An ester cyclase from the PVC group of bacteria poses a mixed chemical problem: the site considered here spans helices, loops and a strand, with charged and nonpolar side chains close together. A nanobody must find a suitable partner for each kind of surface. All structures here are modelled, and every effect on binding is a computational judgement drawn from how a structure predictor rated the interface, not a measurement.

Target sequence: MSEANKALVRRYYAEAMGDLSGIGQLVTNTFVDHHMPPDLPPGPEGVRRFFKDVLGGIFSGLKIEIEFMLAEGDKVDCHFVVTVKHIGDFGDIKARGNVIHLPAISTFRIENGKLAEAWEIYDKDSLLQQMRA

Starting nanobody: QVQLQESGGGLVQAGGSLRLSCAASGRISSMSEMGWYRQAPGKERELVATIIADWIIEYADSVRGRFTIARDNAKNTVYLQMNSLNPEDTAVYYCNALPYSSSSPEPDTYWGQGTQVTVSS

Modelled complex:
């Protein structure tokens, strides 16, 4: 159970950095990430729009290295470092092709073998400093 | 059905290096998880490293910075480069695969038979 839930989280990130064609198998139709823009639809469509349009306009994903995961009950907590290339302007910060290494933590709730809910924490100050470097 | 064949194990002196290979039979999507686990005598099997495609990677803390996992999707082969080996790395190393496709919802887990790695002091 906990190993299956951890594998689901790994596949979610693989799809997020890929073409998202399989995301409908991984998230529920009502899936919500509390740190995505609130105007996105729930479920697979919201996930596709977020990674393709919102993040994809600013960053090109390169790698995710998982530091560890903890699983208990219907929750998985994943500590990782995402590596991205800064390719699109973000507010007044111009893209210069910097490679950014951003530590982050995601927590997921699993429901019937799919991701149903997510929370995100990351160091925004570090992100902005690396984008401006 | 997937079959996994490990190779590259053996005896090495502390501080040395080994490269393990694991070839998978049949077709395995690049979105399938492949990885390495190890089991030392009297211990439980533990994660060493996993990889999906070329971009989702996990290492155990005990090997981070010393071991590198890499994957050749055209050959359905995963590699584990093991550097700065110490006697505590002595174990049987097992390859695993969790096949996946965007149209197939239920993954099975497949294991190789293992390859012995022995690090002498």
């Amino acid at each position: 159970m906990s190993e299956a839930n951890k594998a689901l989280v790994r596949r979610y990130y693989a799809e997020a950095m890929g073409d998202l064609s399989g995301i409908g198998q991984l998230v529920t139709n009502t899936f919500v990430d509390h740190h995505m823009p609130p105007d996105l639809p729930p479920g697979p469509e919201g996930v596709r729009r977020f990674f393709k349009d919102v993040l994809g306009g600013i960053f090109s994903g390169l790698k995710i290295e998982i530091e560890f995961m903890l699983a208990e009950g219907d929750k998985v907590d994943c500590h990782f470092v995402v590596t991205v290339k800064h390719i699109g302007d973000f507010g007044d910060i111009k893209a210069r092709g910097n490679v950014i290494h951003l530590p982050a933590i995601s927590t997921f709730r699993i429901e019937n073998g799919k991701l149903a809910e997510a929370w995100e924490i990351y160091d925004k100050d570090s992100l902005l400093q690396q984008m401006r470097a | 059905q997937v079959q996994l064949q490990e190779s590259g194990g053996g005896l090495v002196q502390a501080g040395g290096s080994l490269r393990l290979s694991c070839a998978a039979s049949g077709r395995i999507s690049s979105m399938s998880e492949m990885g390495w686990y190890r089991q030392a005598p009297g211990k439980e099997r533990e994660l060493v490293a996993t990889i999906i495609a070329d971009w989702i990677i996990e290492y155990a803390d005990s090997v981070r910075g010393r071991f590198t996992i890499a994957r050749d999707n055209a050959k359905n082969t995963v590699y584990l480069q093991m550097n700065s080996l110490n006697p505590e790395d002595t174990a049987v190393y097992y390859c695993n695969a969790l096949p996946y496709s965007s149209s197939s919802p239920e993954p099975d887990t497949y294991w190789g038979q293992g390859t012995q790695v022995t690090v002498s002091s």

Numbering runs sequentially along each chain, without an antibody scheme. Substitutions are always in the nanobody, and target residues are identified as such. Each mutant is built from and compared with the current lead, initially the starting nanobody.

Problem. Comment on whether I52E favours or disfavours predicted binding.

Solution. It strongly disfavours predicted binding. I52, in CDR2, lies against the target's helical R10, R11 and A14, whereas the mutant has no reliable pose. Nearby arginines might seem to invite glutamate, but their stems and the alanine probably form a nonpolar patch where burying a charge is costly.

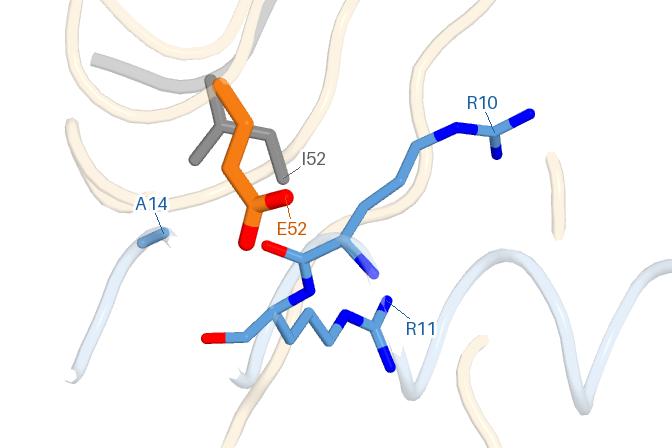
I52E overlaid on the earlier pose beside target R10, R11 and A14, with the old side chain gray, the new one orange and target residues blue. Here and below, any dashes link polar atoms that lie close in one sampled model; only those that persist from model to model count as bonds in the text.

Problem. Should E33Y/S101G be considered a downgrade from the current lead?

Solution. Yes, a large predicted downgrade. E33 in CDR1 forms a salt bridge with target R10, and the backbone of S101 in CDR3 hydrogen-bonds to target Q25. The mutant cannot be placed with confidence. Tyrosine removes the charge and glycine may loosen the loop; either could be responsible.

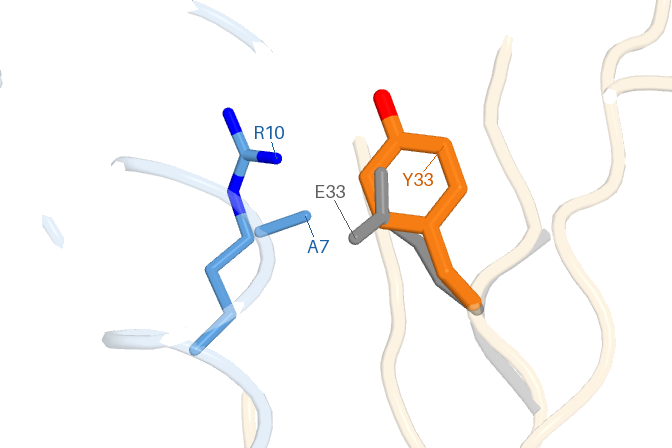
E33Y overlaid on the earlier pose, with target A7 and R10.

Problem. True or false: E58N/S102G changes predicted binding very little.

Solution. False; predicted binding deteriorates sharply. E58 in CDR2 pairs with target R10 and rests against target I66, while S102 in CDR3 only grazes target Q25. No dependable pose emerges. Neutral asparagine cannot keep the salt bridge, a plausible cause, though the glycine may contribute.

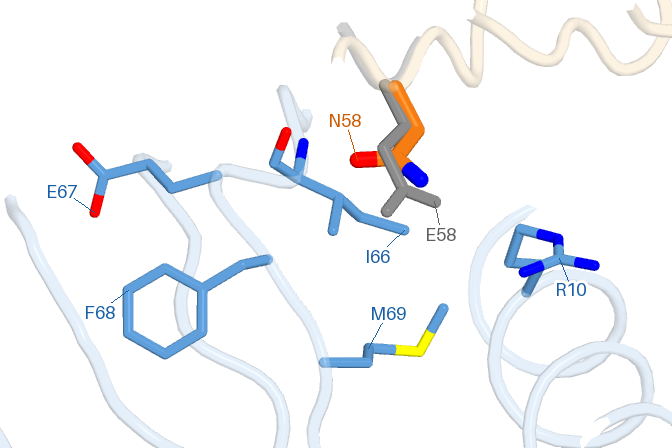
E58N with target R10, I66, E67, F68 and M69.

Problem. Explain whether S29N is expected to gain or lose affinity.

Solution. It gains predicted affinity. Neither serine nor asparagine at this CDR1 position makes steady contact with the target. Elsewhere, Y100 settles against target E15 and S102 against target S21, while W55 leaves target G18. The effect may be indirect; the contacts do not establish its cause. S29N is carried forward in the current lead.

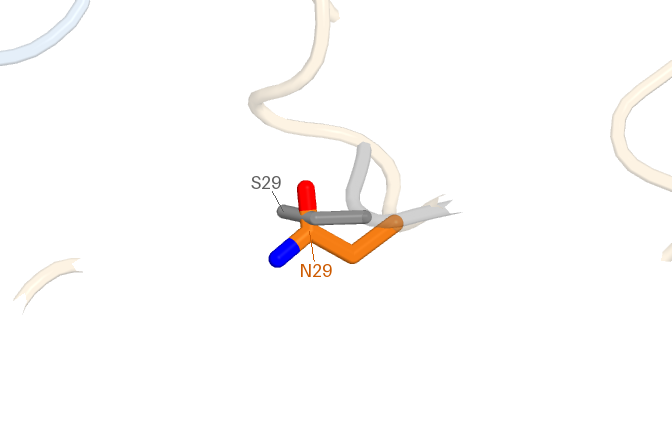
S29N, with no target residue near enough to draw.

Problem. Any predicted binding penalty from S32N/T109S?

Solution. Yes, a heavy one. Neither position, in CDR1 and CDR3 respectively, steadily touches the target before or after. CDR2 adds contacts with target M17 and G18, but CDR3 loses backbone hydrogen bonds to target R11 and Q25 and its contact with target S21. One or both substitutions may disturb the loops' shape.

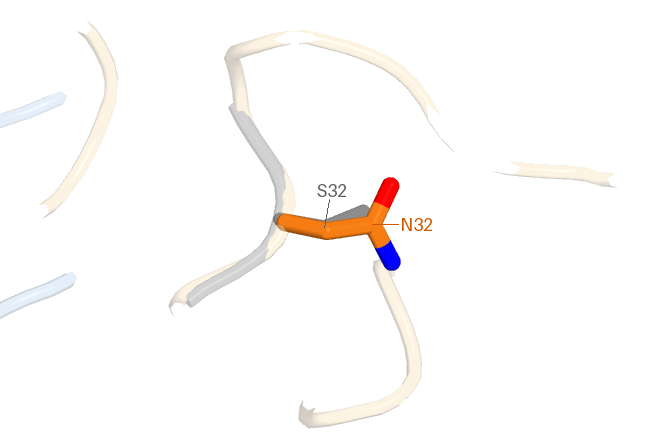
S32N, with no target residue close enough to show.

Problem. Does I57T favour or disfavour predicted binding?

Solution. It disfavours predicted binding by a wide margin. Both residues at this CDR2 position pair their backbone with the target strand at I64 and I66. Surrounding contacts shift, with hydrogen bonds lost from W55 to target A14 and from L98 to target R11. Smaller, polar threonine may support the loop less well, but the contacts leave the size of the drop unexplained.

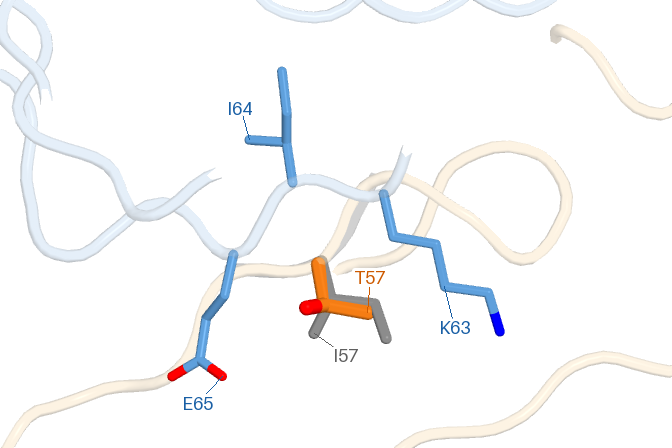
I57T beside target K63, I64 and E65.

Problem. We would like to know whether E58D counts as a downgrade.

Solution. No, it is predicted to be essentially a lateral move. Although shorter, aspartate keeps the salt bridge to target R10 and the contact with target I66, suggesting that charge matters more than reach. The hydrogen bonds lost with I57T disappear here too, so they seem dispensable. The current lead keeps E58.

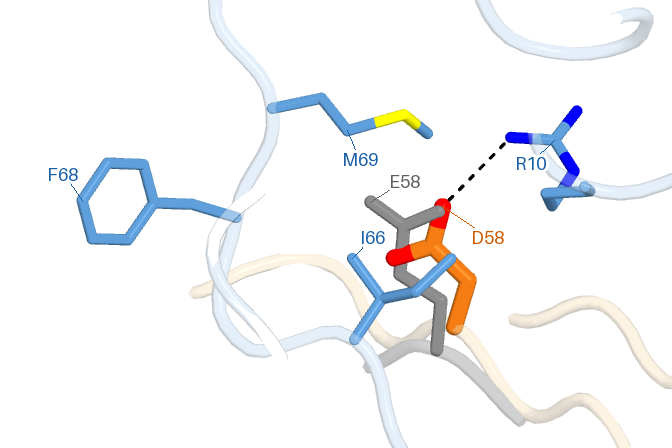
E58D with target R10, I66, F68 and M69.

Problem. True or false: I52Q/S104G leaves predicted binding nearly unchanged.

Solution. False; predicted binding falls steeply. I52 covers target R10 and A14, while S104 in CDR3 merely brushes target Q25. The mutant's placement is uncertain. Glutamine suggests that even uncharged polarity is unwelcome at 52, although the glycine prevents a clean conclusion.

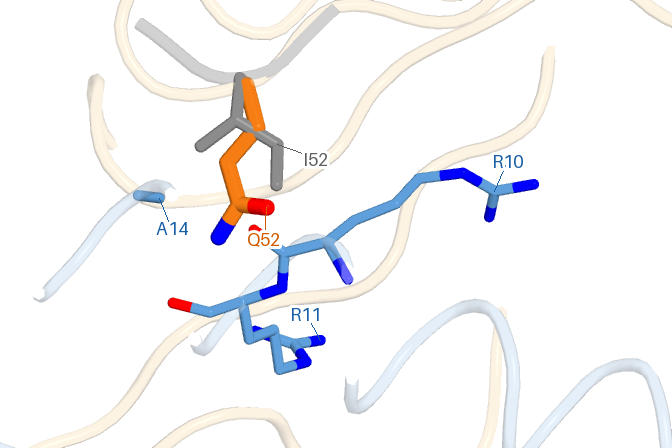
I52Q superimposed on the earlier pose, with target R10, R11 and A14.

Problem. Does I56P/I57V gain or lose predicted affinity?

Solution. It loses a great deal of predicted affinity. I56 nestles among target Y13, A14 and I64, and I57 pairs with the target strand. The model finds no convincing arrangement for the mutant. Proline lacks an amide hydrogen and constrains the backbone, so it could distort this pairing, but valine's share is unknown.

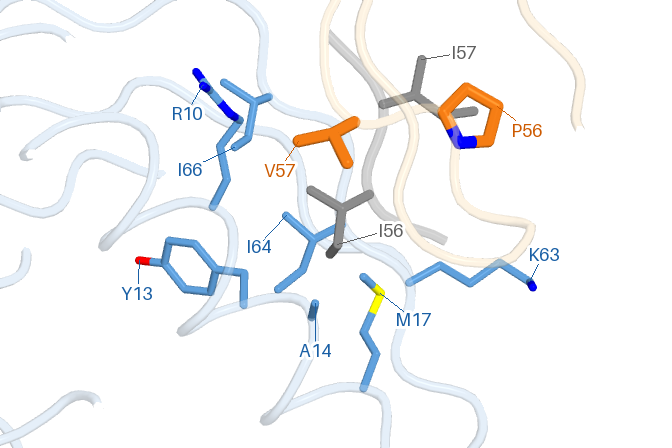
I56P/I57V with target R10, Y13, A14, M17, K63, I64 and I66.

Problem. Is a binding penalty expected from Y100F/S104T?

Solution. Yes, a penalty is predicted. Phenylalanine at 100 in CDR3 still lies against target R11 and E15 but lacks the hydroxyl for tyrosine's hydrogen bond to E15. Position 104 stays marginal, and other CDR3 contacts with target R11, S21 and Q25 vanish. The missing donor is a likely contributor, though it is not tested alone.

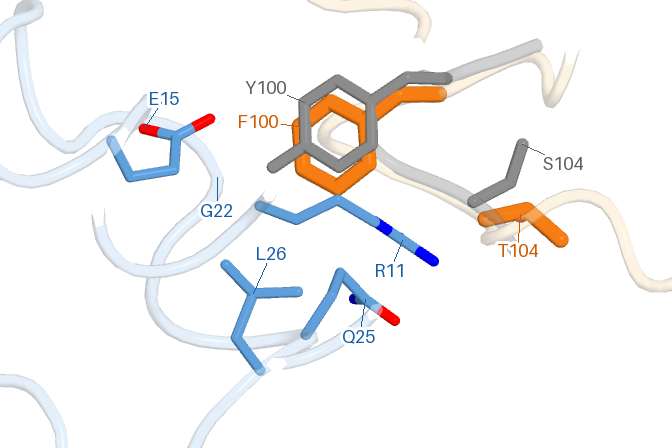
Y100F/S104T with target R11, E15, G22, Q25 and L26.

Problem. Comment on whether I57Y favours or disfavours modelled binding.

Solution. It disfavours modelled binding. Tyrosine preserves the backbone pairing with target I64 and I66 and adds contact with target K63, while W55 regains target G18. These additions do not explain the decline. Together with I57T, the result suggests that isoleucine suits this position for reasons beyond its backbone bonds.

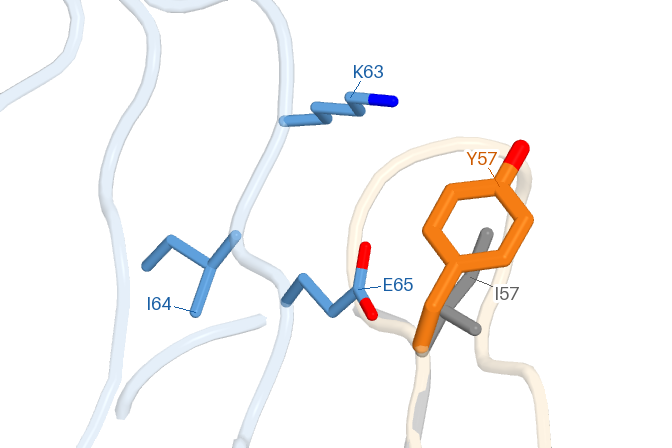
I57Y beside target K63, I64 and E65.

Problem. Should T50I/W55I be regarded as a downgrade?

Solution. No, it is a predicted upgrade. In CDR2, T50 scarcely reaches target R10, whereas I50 sits against it. I55 keeps tryptophan's contact with target M17 and backbone bond to target I64, giving up the hydrogen bond to target A14. Better nonpolar cover of the arginine stem may help, but neither substitution can be credited alone. Both join the current lead.

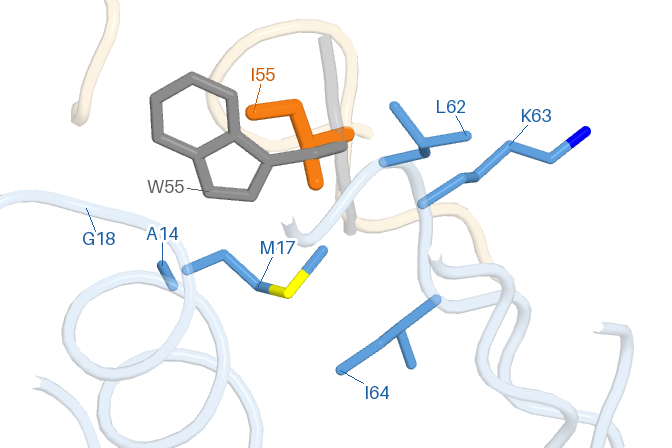
W55I with target A14, M17, G18, L62, K63 and I64.

Problem. True or false: I55K/S104D has little effect on computed binding.

Solution. False; computed binding deteriorates. Lysine retains the contacts with target M17 and I64 but also meets target K63, bringing like charges together. D104 no longer brushes target Q25. Meanwhile, I52 loses target A14, and I56 trades target I64 for M17. Repulsion could be unsettling CDR2, though the aspartate may also matter.

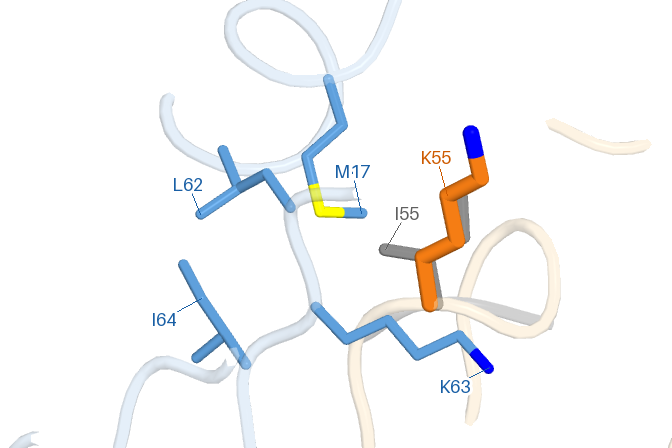
I55K with target M17, L62, K63 and I64.

Problem. Explain whether I52T gains or loses affinity in the model.

Solution. It loses predicted affinity, and substantially. Isoleucine lies snugly on target R10 and A14; threonine hardly reaches either. A new contact between I56 and target M17 does not compensate. This single substitution supports the inference that 52 needs nonpolar bulk.

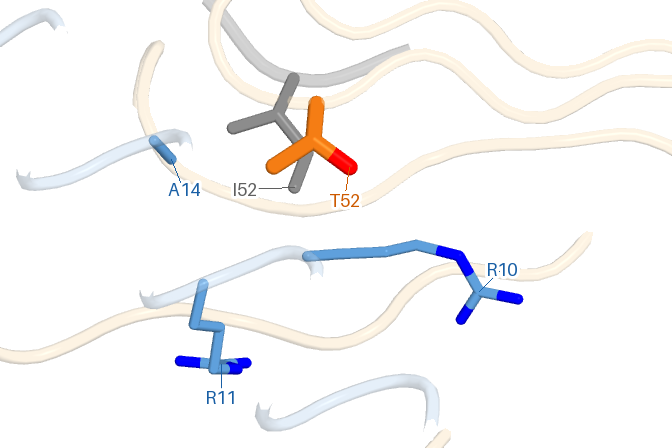
I52T with target R10, R11 and A14.

Problem. Any computed binding penalty from I52E/P99E?

Solution. Yes, a severe one. I52 contacts target R10 and A14, and P99 in CDR3 skims target R11; the mutant yields no trustworthy pose. I52E was already very damaging alone in the starting design, so it could account for this result, leaving the effect of P99E unresolved.

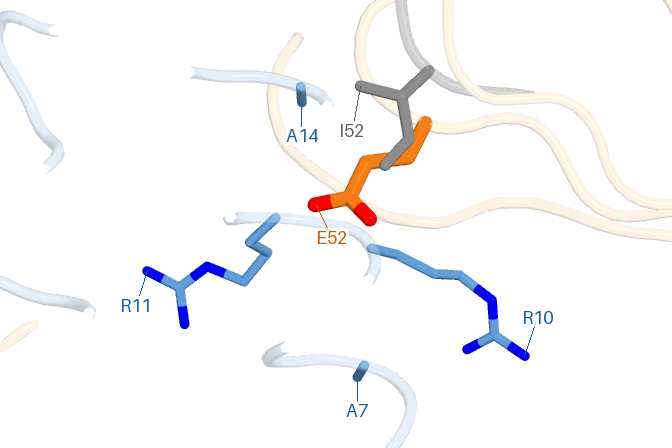
I52E with target A7, R10, R11 and A14.

Problem. Does I56V/Y100W favour or disfavour predicted binding?

Solution. It favours predicted binding. Valine keeps contact with target Y13, A14 and I64 and adds I66. Tryptophan retains tyrosine's contacts with target R11 and E15, including a hydrogen bond to E15, and extends to target G22, Q25 and L26. D54 also gains a salt bridge with target K63, and I55 reaches target A14. A broader ring that still donates a hydrogen bond is an attractive explanation, but the substitutions are not separated. Both enter the current lead.

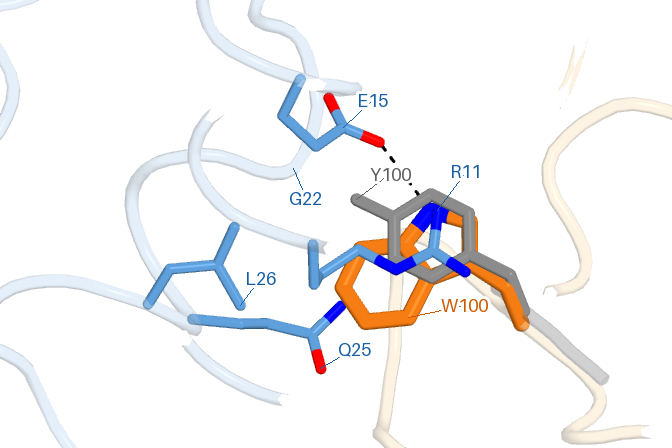
Y100W with target R11, E15, G22, Q25 and L26.

Problem. We would like to know whether Y59W is a downgrade.

Solution. Yes, a major predicted downgrade. Y59 in CDR2 rests on target E65, whereas tryptophan makes only glancing contact with target E65, I66 and E67. I57 gains contacts, but M31 loses target A14 and E15, and D54's salt bridge breaks. The larger ring may shift the nanobody's seating.

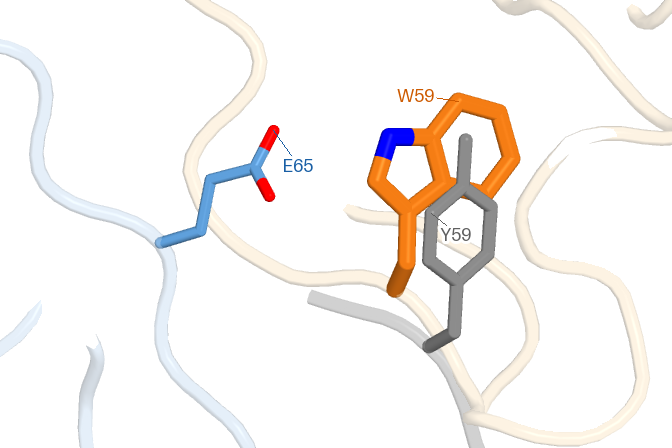
Y59W beside target E65.

Problem. True or false: I52V/S101T changes expected binding very little.

Solution. False; expected binding weakens. Valine keeps target A14 but loses isoleucine's contacts with target R10 and R11, and T101 loses the backbone bond to target Q25. V56 picks up target R10, while M31, D54 and I55 each give up an interaction. Valine may be too short, consistent with the other results at 52, but S101T could share the cost.

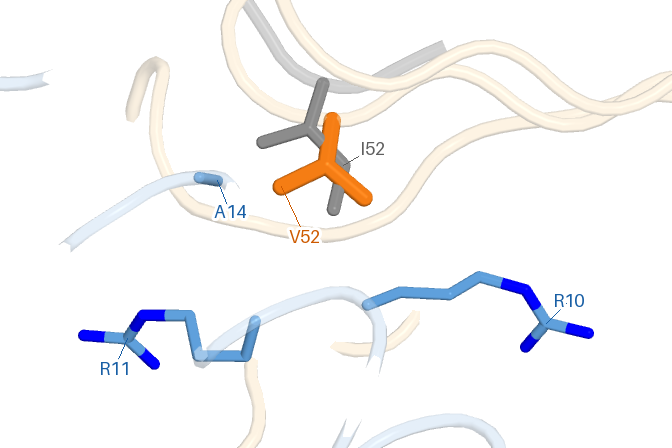
I52V with target R10, R11 and A14.

The best design overall is S29N/T50I/W55I/I56V/Y100W, with a confidently modelled interface and much better predicted binding than the starting nanobody.

Final sequence: QVQLQESGGGLVQAGGSLRLSCAASGRINSMSEMGWYRQAPGKERELVAIIIADIVIEYADSVRGRFTIARDNAKNTVYLQMNSLNPEDTAVYYCNALPWSSSSPEPDTYWGQGTQVTVSS

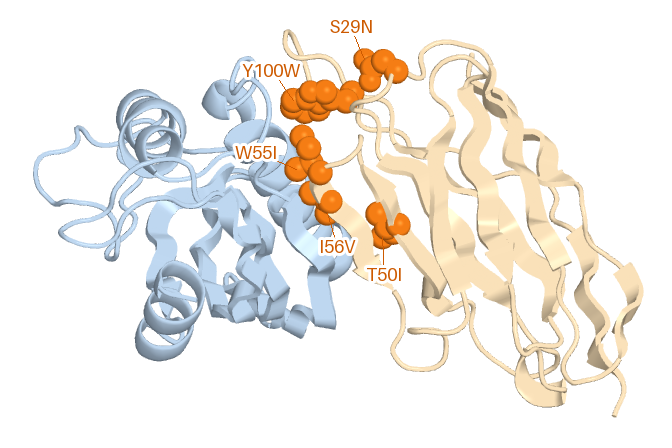
The final complex, with the target pale blue, the nanobody pale orange and side chains that differ from the start as orange spheres.

The predictions favour a binder whose CDR2 pairs backbone to backbone with target I64 and I66 while covering the neighbouring helix with aliphatic side chains. Isoleucine at 52, against target R10, R11 and A14, is the best-supported requirement, and isoleucine is also preferred at 57. I50, I55 and V56 complete this surface, although their support comes from paired substitutions.

Around it, the predictions favour complementary charges: glutamate or aspartate at 58 for target R10, with D54 meeting target K63 and framework R64 meeting target E65 in the final model. Tyrosine suits 59. At 100 they point to a broad aromatic ring that can donate a hydrogen bond to target E15, with S101 and S102 holding target Q25 through their backbones.

They argue against polar or smaller residues at 52, threonine or tyrosine at 57, and tryptophan at 59. More tentatively, they discourage proline at 56, lysine at 55, removing the acid at 33 or 58, and glycines in CDR3. Positions without steady target contact also deserve care, since substitutions there can move predicted binding in either direction.